A surface that mixes greasy aromatic rings with exposed charges poses an awkward problem for a binder, which must cover the rings while compensating any charges it strips of water. The C-terminal domain of Spo0A, a sporulation initiation factor from Clostridia, offered such a site to a nanobody.

Target: MTKQEKAEGEHMRKVYRLIRQLGMTSKYKGYYYVAEAVMMSMELQDYPIKITKDIYPHLAKKFKSTPVNIEHDIRTVINVCWTANKETMDRIAGYPLRYRPTNSEFVDMLAYYLVQTEYEEEEEQNPLMGNPQFKACQNLSGGL

Starting nanobody: EVQLVESGGGLVQAGGSLRLSCVASGIRASINKMAWYRQPPGNERDWVATIIGDRLHYADSVKGRFTVSRDNAKNTLYLQMNSLEPEDTATYYCWDILREIWGQGTLVTVSS

Predicted structure:
Amino acid sequence: MTKQEKAEGEHMRKVYRLIRQLGMTSKYKGYYYVAEAVMMSMELQDYPIKITKDIYPHLAKKFKSTPVNIEHDIRTVINVCWTANKETMDRIAGYPLRYRPTNSEFVDMLAYYLVQTEYEEEEEQNPLMGNPQFKACQNLSGGL
Amino acid sequence: EVQLVESGGGLVQAGGSLRLSCVASGIRASINKMAWYRQPPGNERDWVATIIGDRLHYADSVKGRFTVSRDNAKNTLYLQMNSLEPEDTATYYCWDILREIWGQGTLVTVSS
Repeated sequence: MTKQEKAEGEHMRKVYRLIRQLGMTSKYKGYYYVAEAVMMSMELQDYPIKITKDIYPHLAKKFKSTPVNIEHDIRTVINVCWTANKETMDRIAGYPLRYRPTNSEFVDMLAYYLVQTEYEEEEEQNPLMGNPQFKACQNLSGGL
Repeated sequence: EVQLVESGGGLVQAGGSLRLSCVASGIRASINKMAWYRQPPGNERDWVATIIGDRLHYADSVKGRFTVSRDNAKNTLYLQMNSLEPEDTATYYCWDILREIWGQGTLVTVSS
């Protein structure tokens, strides 16, 4: 197994762990679509791409669906997460969200969270690298 | 272990400015994922601002008046507060998002 394949496996595991924390389960088709979309966004973050528009054709081909159905299925899981796990969405965003995110905003938010978490893990192993990020909204209700 | 110490609070008249500091100390201290909160007298803590990497977010009540910045060399987070209003009176806390650690707070009082 190549170094790249091993790293991609670790990223995919972290992505699934995060979306499960948001309350997504494999009973939703959007569960798999979000995971793939976030992986793509993490790998392509140096490009000025429109995440959902550049990603939907790929997902439609991979999962034998249409871009319209991909969009709807992702929005469905976002609605579930928004309704059931807003506190977790706020923690990932780093601030209290005023509005349910769009598909693009949601995918970008998750990808950025994971990239910045990896960066902090690298800093803990190599203290001289230095460049920092967040999780402000966890347990604001008296759990401090 | 990581500790956060806020400073720079004090008494200021409405329309004035203050800069708060939050120094992170400890072997693995980091200011990459940080937020500012405030607790007005007799109320719960309210979110003020967040900085993660290069991304900044502000509560509507402070947009345009408050600015978050950091100095990585000093492991210090700043909150520049301009055009202060009496409603900004609160104890201000910095929050390490990843480690879930609060500082002890610094009191800001804005008089009419």

All structures and binding effects described here were computed, not measured. Residues are numbered sequentially along each chain, without an antibody numbering scheme. Mutations always belong to the nanobody, and each design was built on and compared with the baseline, the best design up to then.

## Design 1: R28G and I52M

R28 in CDR1 grazed the target's E124, while I52 in CDR2 rested against target Y112 and Q116. With R28G and I52M, predicted engagement intensified, making this the baseline. M52 kept the packing and backbone hydrogen bond to Y112, and the nanobody shifted, bringing its S30 against target E120. Neither mutation could be credited alone.

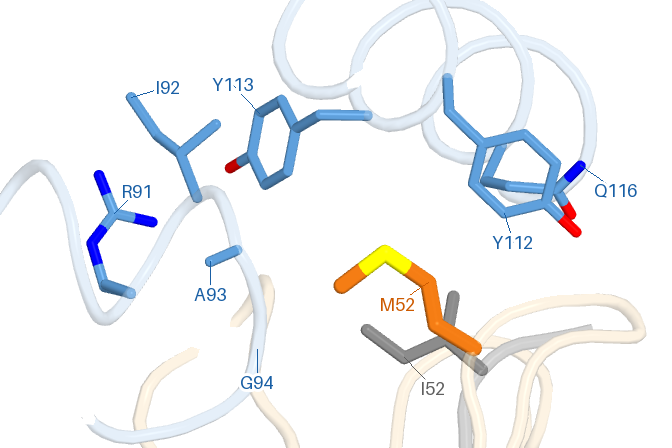
I52M near target Y112, Y113 and Q116, with the old side chain gray, the new one orange and target residues blue. In every panel, a dashed line is a polar contact in that particular model; the text follows the consensus of the predictions, so the two can differ.

## Design 2: R55D and R99Y

R55 in CDR2 formed a salt bridge with target D108 and leaned on Y112; R99 in CDR3 bridged to E120 and E124. With R55D and R99Y, binding was expected to fall sharply. No reliable binding arrangement emerged, plausibly because both positive charges facing these acids were gone.

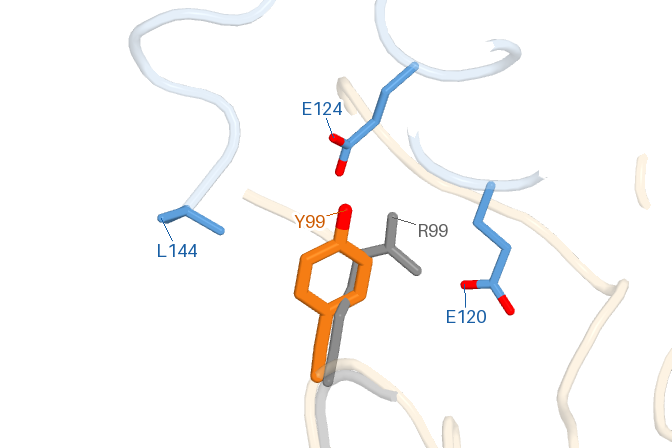
R99Y laid onto the earlier design's pose, near target E120 and E124.

## Design 3: L98I and E100Y

In CDR3, L98 touched target T117 and E120, and E100 touched R91. The predictions marked L98I with E100Y as strongly affinity-reducing. The complex could not be modelled confidently, so contacts offered no explanation.

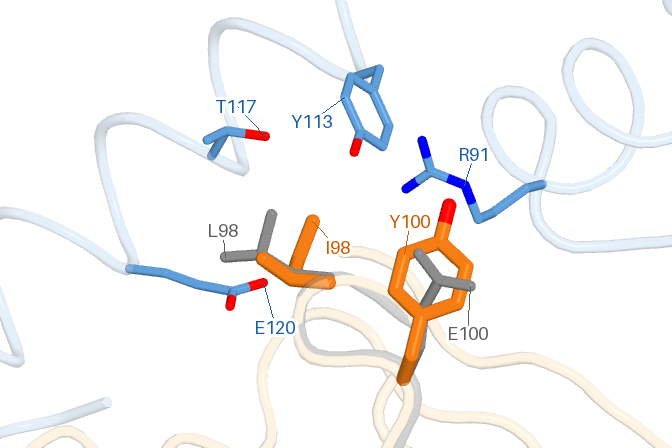
L98I and E100Y laid onto the earlier design's pose, near target R91, T117 and E120.

## Design 4: K33F

K33 in CDR1 lay along target Y113, Q116 and E120, hydrogen-bonding to T117 and E120. K33F was predicted to bind more strongly and became the baseline. F33 covered Q116, T117 and E120, while the repositioned nanobody hydrogen-bonded to E120 through S30 and moved M52 against Y113. The improved fit apparently outweighed lysine's lost hydrogen bonds.

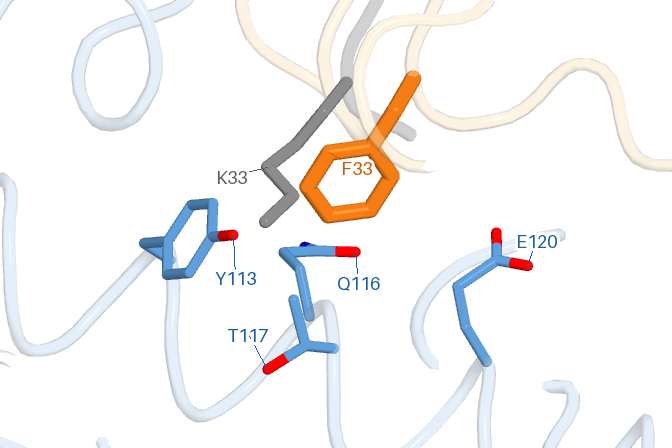
K33F beside target Q116, T117 and E120.

## Design 5: F33N and H57Y

F33 covered that helical patch, and H57 in CDR2 sat against target Y95. The F33N, H57Y variant was a stronger predicted binder and became the baseline. Y57 stayed on Y95, while N33 touched Q116 and hydrogen-bonded to E120. A small amide may suit this polar patch, although neither mutation was tested alone.

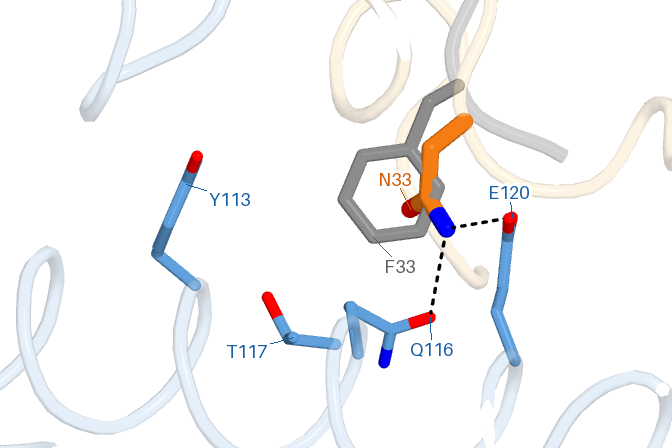
F33N beside target Q116 and E120.

## Design 6: G53P and R99L

G53 in CDR2 skimmed target Y112 and Q116, and R99 paired with E120 and E124. As a result of G53P and R99L, computed affinity decreased. P53 met Q116, but L99 found no lasting partner, and N33 and M52 lost hydrogen bonds. Missing salt bridges or a stiffened loop could have been responsible.

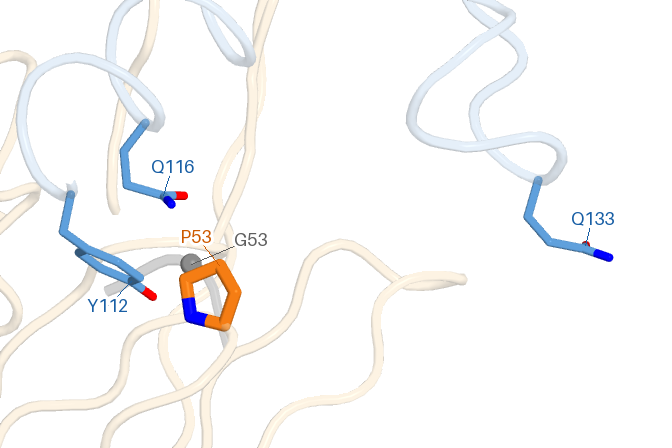
G53P near target Y112 and Q116.

## Design 7: M52L and G53T

M52 touched target Y113 and bonded through its backbone to Y112, with G53 close by. Under M52L and G53T, predicted engagement waned greatly. L52 lay against Y112 instead and T53 hydrogen-bonded to Q116, but the nanobody's D54 lost its backbone bond to Y112. This turn may accommodate branched side chains poorly.

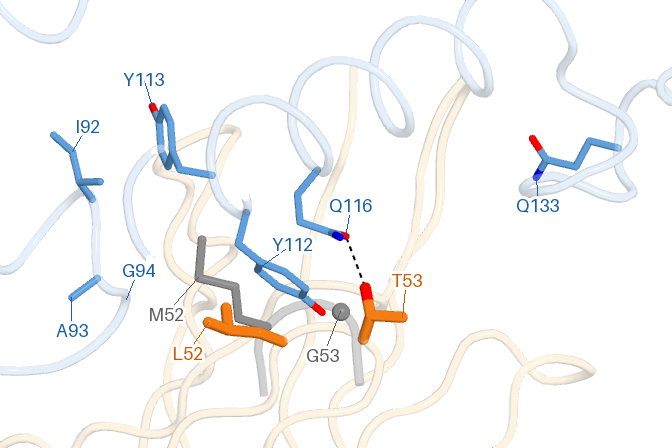
M52L and G53T near target Y112, Y113 and Q116.

## Design 8: N32R and Y57M

N32 in CDR1 brushed target E120, E123 and P132, and Y57 lay against Y95. With N32R and Y57M, binding was expected to stay about level. R32 hydrogen-bonded to Q116 and touched Y119, M57 retained Y95, and D54 lost a hydrogen bond to Y112. Gains and losses may have cancelled.

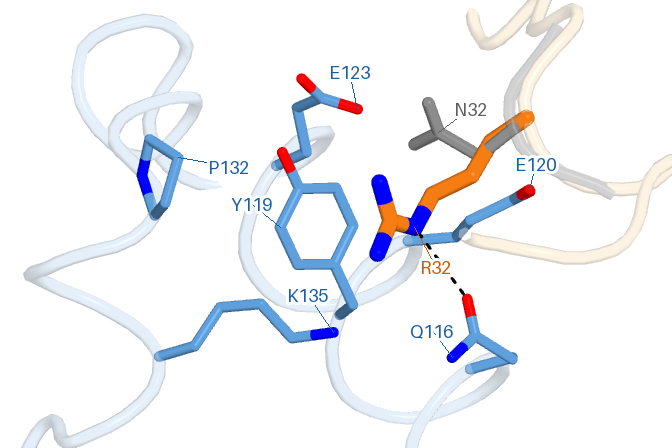
N32R near target Q116, Y119 and E120.

## Design 9: G28K and I97L

G28 was marginally in contact with target E124, as was CDR3's I97 with R91 and G94. G28K with I97L came out roughly affinity-neutral in the predictions. K28 reached E124 without forming a salt bridge, and L97 settled against G94. Such peripheral contacts seemingly added little.

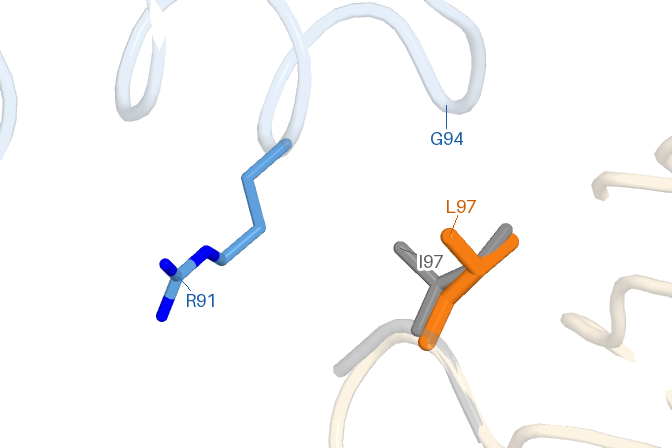
I97L near target R91 and G94.

## Design 10: R55M and Y57G

R55 held target D108 and Y112, while Y57 covered Y95. Against the baseline, R55M with Y57G was predicted to be far weaker. M55 moved onto Y95, giving up the salt bridge, and G57 made no persistent contact. Either loss might have mattered.

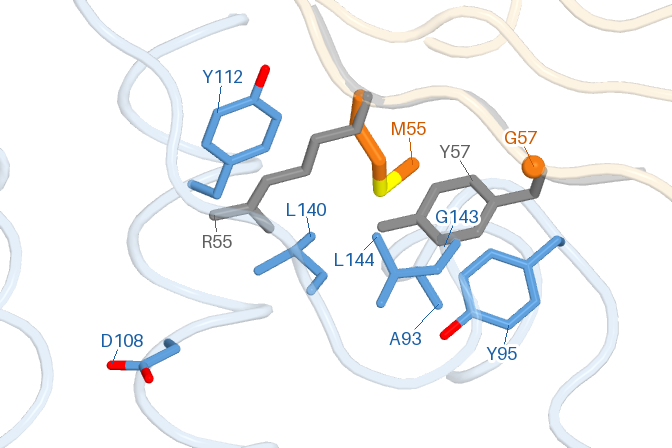
R55M and Y57G near target Y95, D108 and Y112.

## Design 11: Y57W

Y57W enlarged the ring resting on target Y95. The variant was modelled as about equally effective. W57 kept that contact as the nanobody shifted, suggesting that extra aromatic surface had little more to cover.

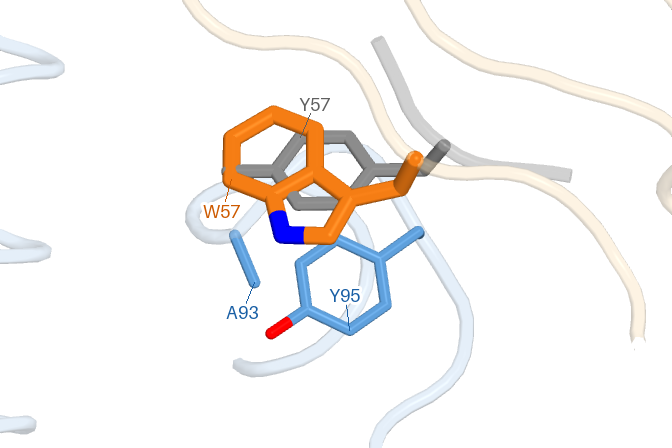
Y57W beside target A93 and Y95.

## Design 12: N33D and L98M

N33 touched target Q116 and hydrogen-bonded to E120; L98 nestled against Y113, Q116 and E120. With N33D and L98M, predicted affinity dropped steeply. M98 spread across more of the helix, but D33 turned to Y112, and M52 and D54 lost their backbone bonds to that tyrosine. Repulsion between D33 and E120 may have displaced the nanobody.

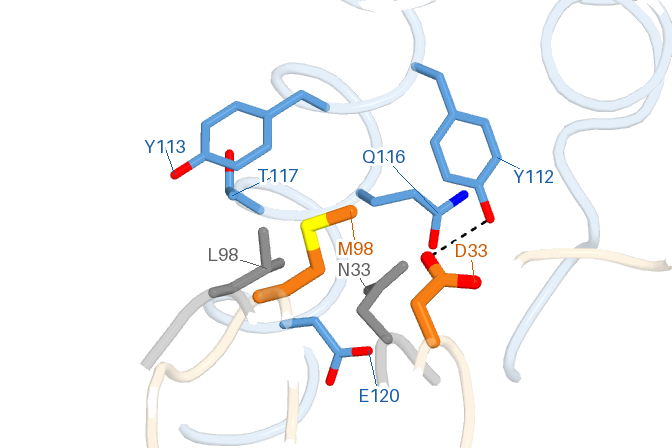
N33D and L98M near target Y112, Y113, Q116 and E120.

## Design 13: Y57G

Y57G alone removed the side chain touching target Y95. Predicted engagement persisted almost unchanged, although G57 only grazed L140 and L144. The ring thus seemed dispensable, pointing to R55M as the main liability in design 10.

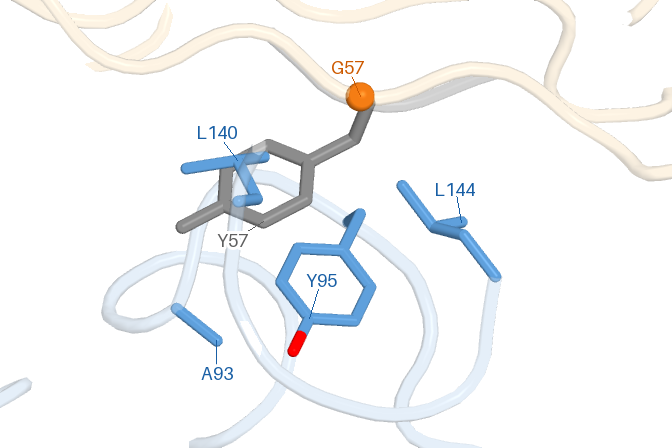
Y57G near target Y95, L140 and L144.

## Design 14: N33R and Y57H

N33 contacted target Q116 and E120, and Y57 contacted Y95. With N33R and Y57H, binding was expected to decrease. H57 kept Y95, and R33 gained a salt bridge to E120 and hydrogen bonds to T117 and the Y113 backbone. However, S30 lost its bond to E120, and M52 left Y113. Accommodating the long arginine may have cost more than its contacts returned.

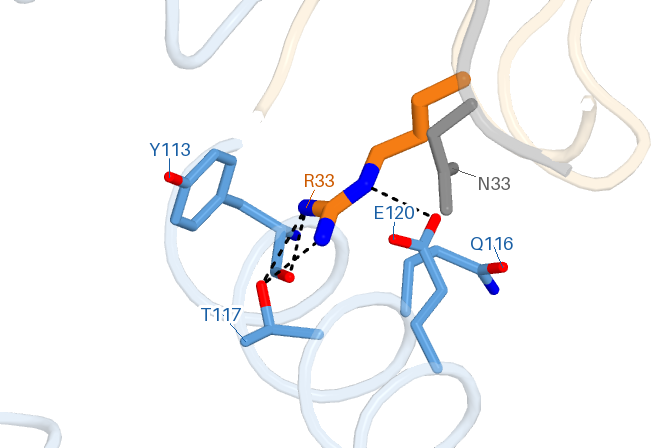
N33R beside target Y113, T117 and E120.

## Design 15: Y57T and R99E

Y57 sat on target Y95, and R99 bridged to E120 and E124. Y57T with R99E was computed to be affinity-reducing. T57 still touched Y95, whereas E99 put a negative charge near E124. Given the tolerance at position 57, charge reversal was the likelier cause.

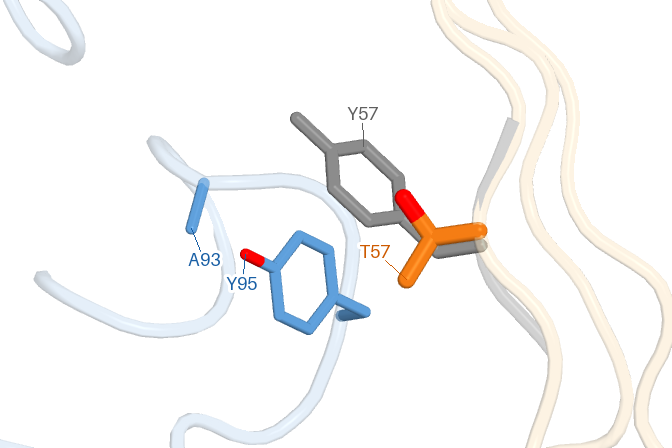
Y57T beside target A93 and Y95.

## Design 16: Y57F and L98K

Y57 met target Y95, while L98 lay against Y113, Q116 and E120. Y57F with L98K was predicted to be weaker than the baseline. F57 preserved its contact, but K98 moved to T117 and formed a salt bridge with E121. That bridge probably failed to repay the loss of leucine's packing.

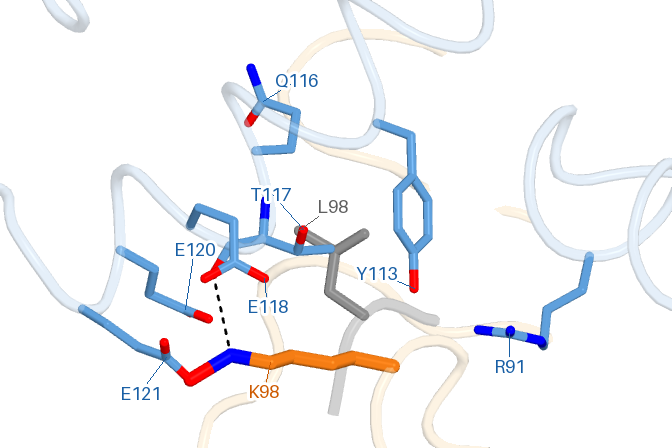
L98K near target Y113, T117, E120 and E121.

## What the target wants

Design 5 was the best overall, with far better predicted binding than the start. It carried R28G, K33N, I52M and H57Y.

Final nanobody: EVQLVESGGGLVQAGGSLRLSCVASGIGASINNMAWYRQPPGNERDWVATIMGDRLYYADSVKGRFTVSRDNAKNTLYLQMNSLEPEDTATYYCWDILREIWGQGTLVTVSS

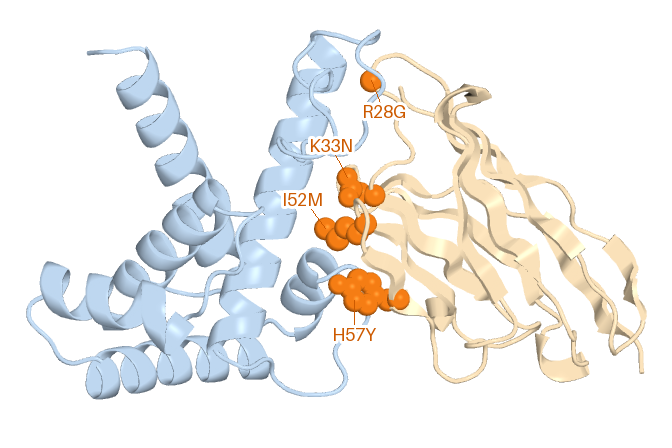
The final complex, with the target pale blue, the nanobody pale orange and side chains differing from the start as orange spheres.

The predictions favored arginines at nanobody positions 55 and 99, facing target D108 and the E120/E124 pair, with R55 the better supported. Along the target helix, they favored a small neutral hydrogen-bond donor at 33, methionine at 52, glycine at 53 and leucine at 98, although this evidence came mostly from paired mutations. Backbone bonds from M52 and D54 held target Y112.

The nanobody's W47 and T50 covered the target's G94–P96 loop, and its D60 paired with target R98, but these were never varied. E100 paired with target R91. Position 57 accepted anything from glycine to tryptophan in the variants that left other key contacts alone.

The predictions argued against placing acids opposite the target's acids, and against chasing new salt bridges at the expense of existing packing.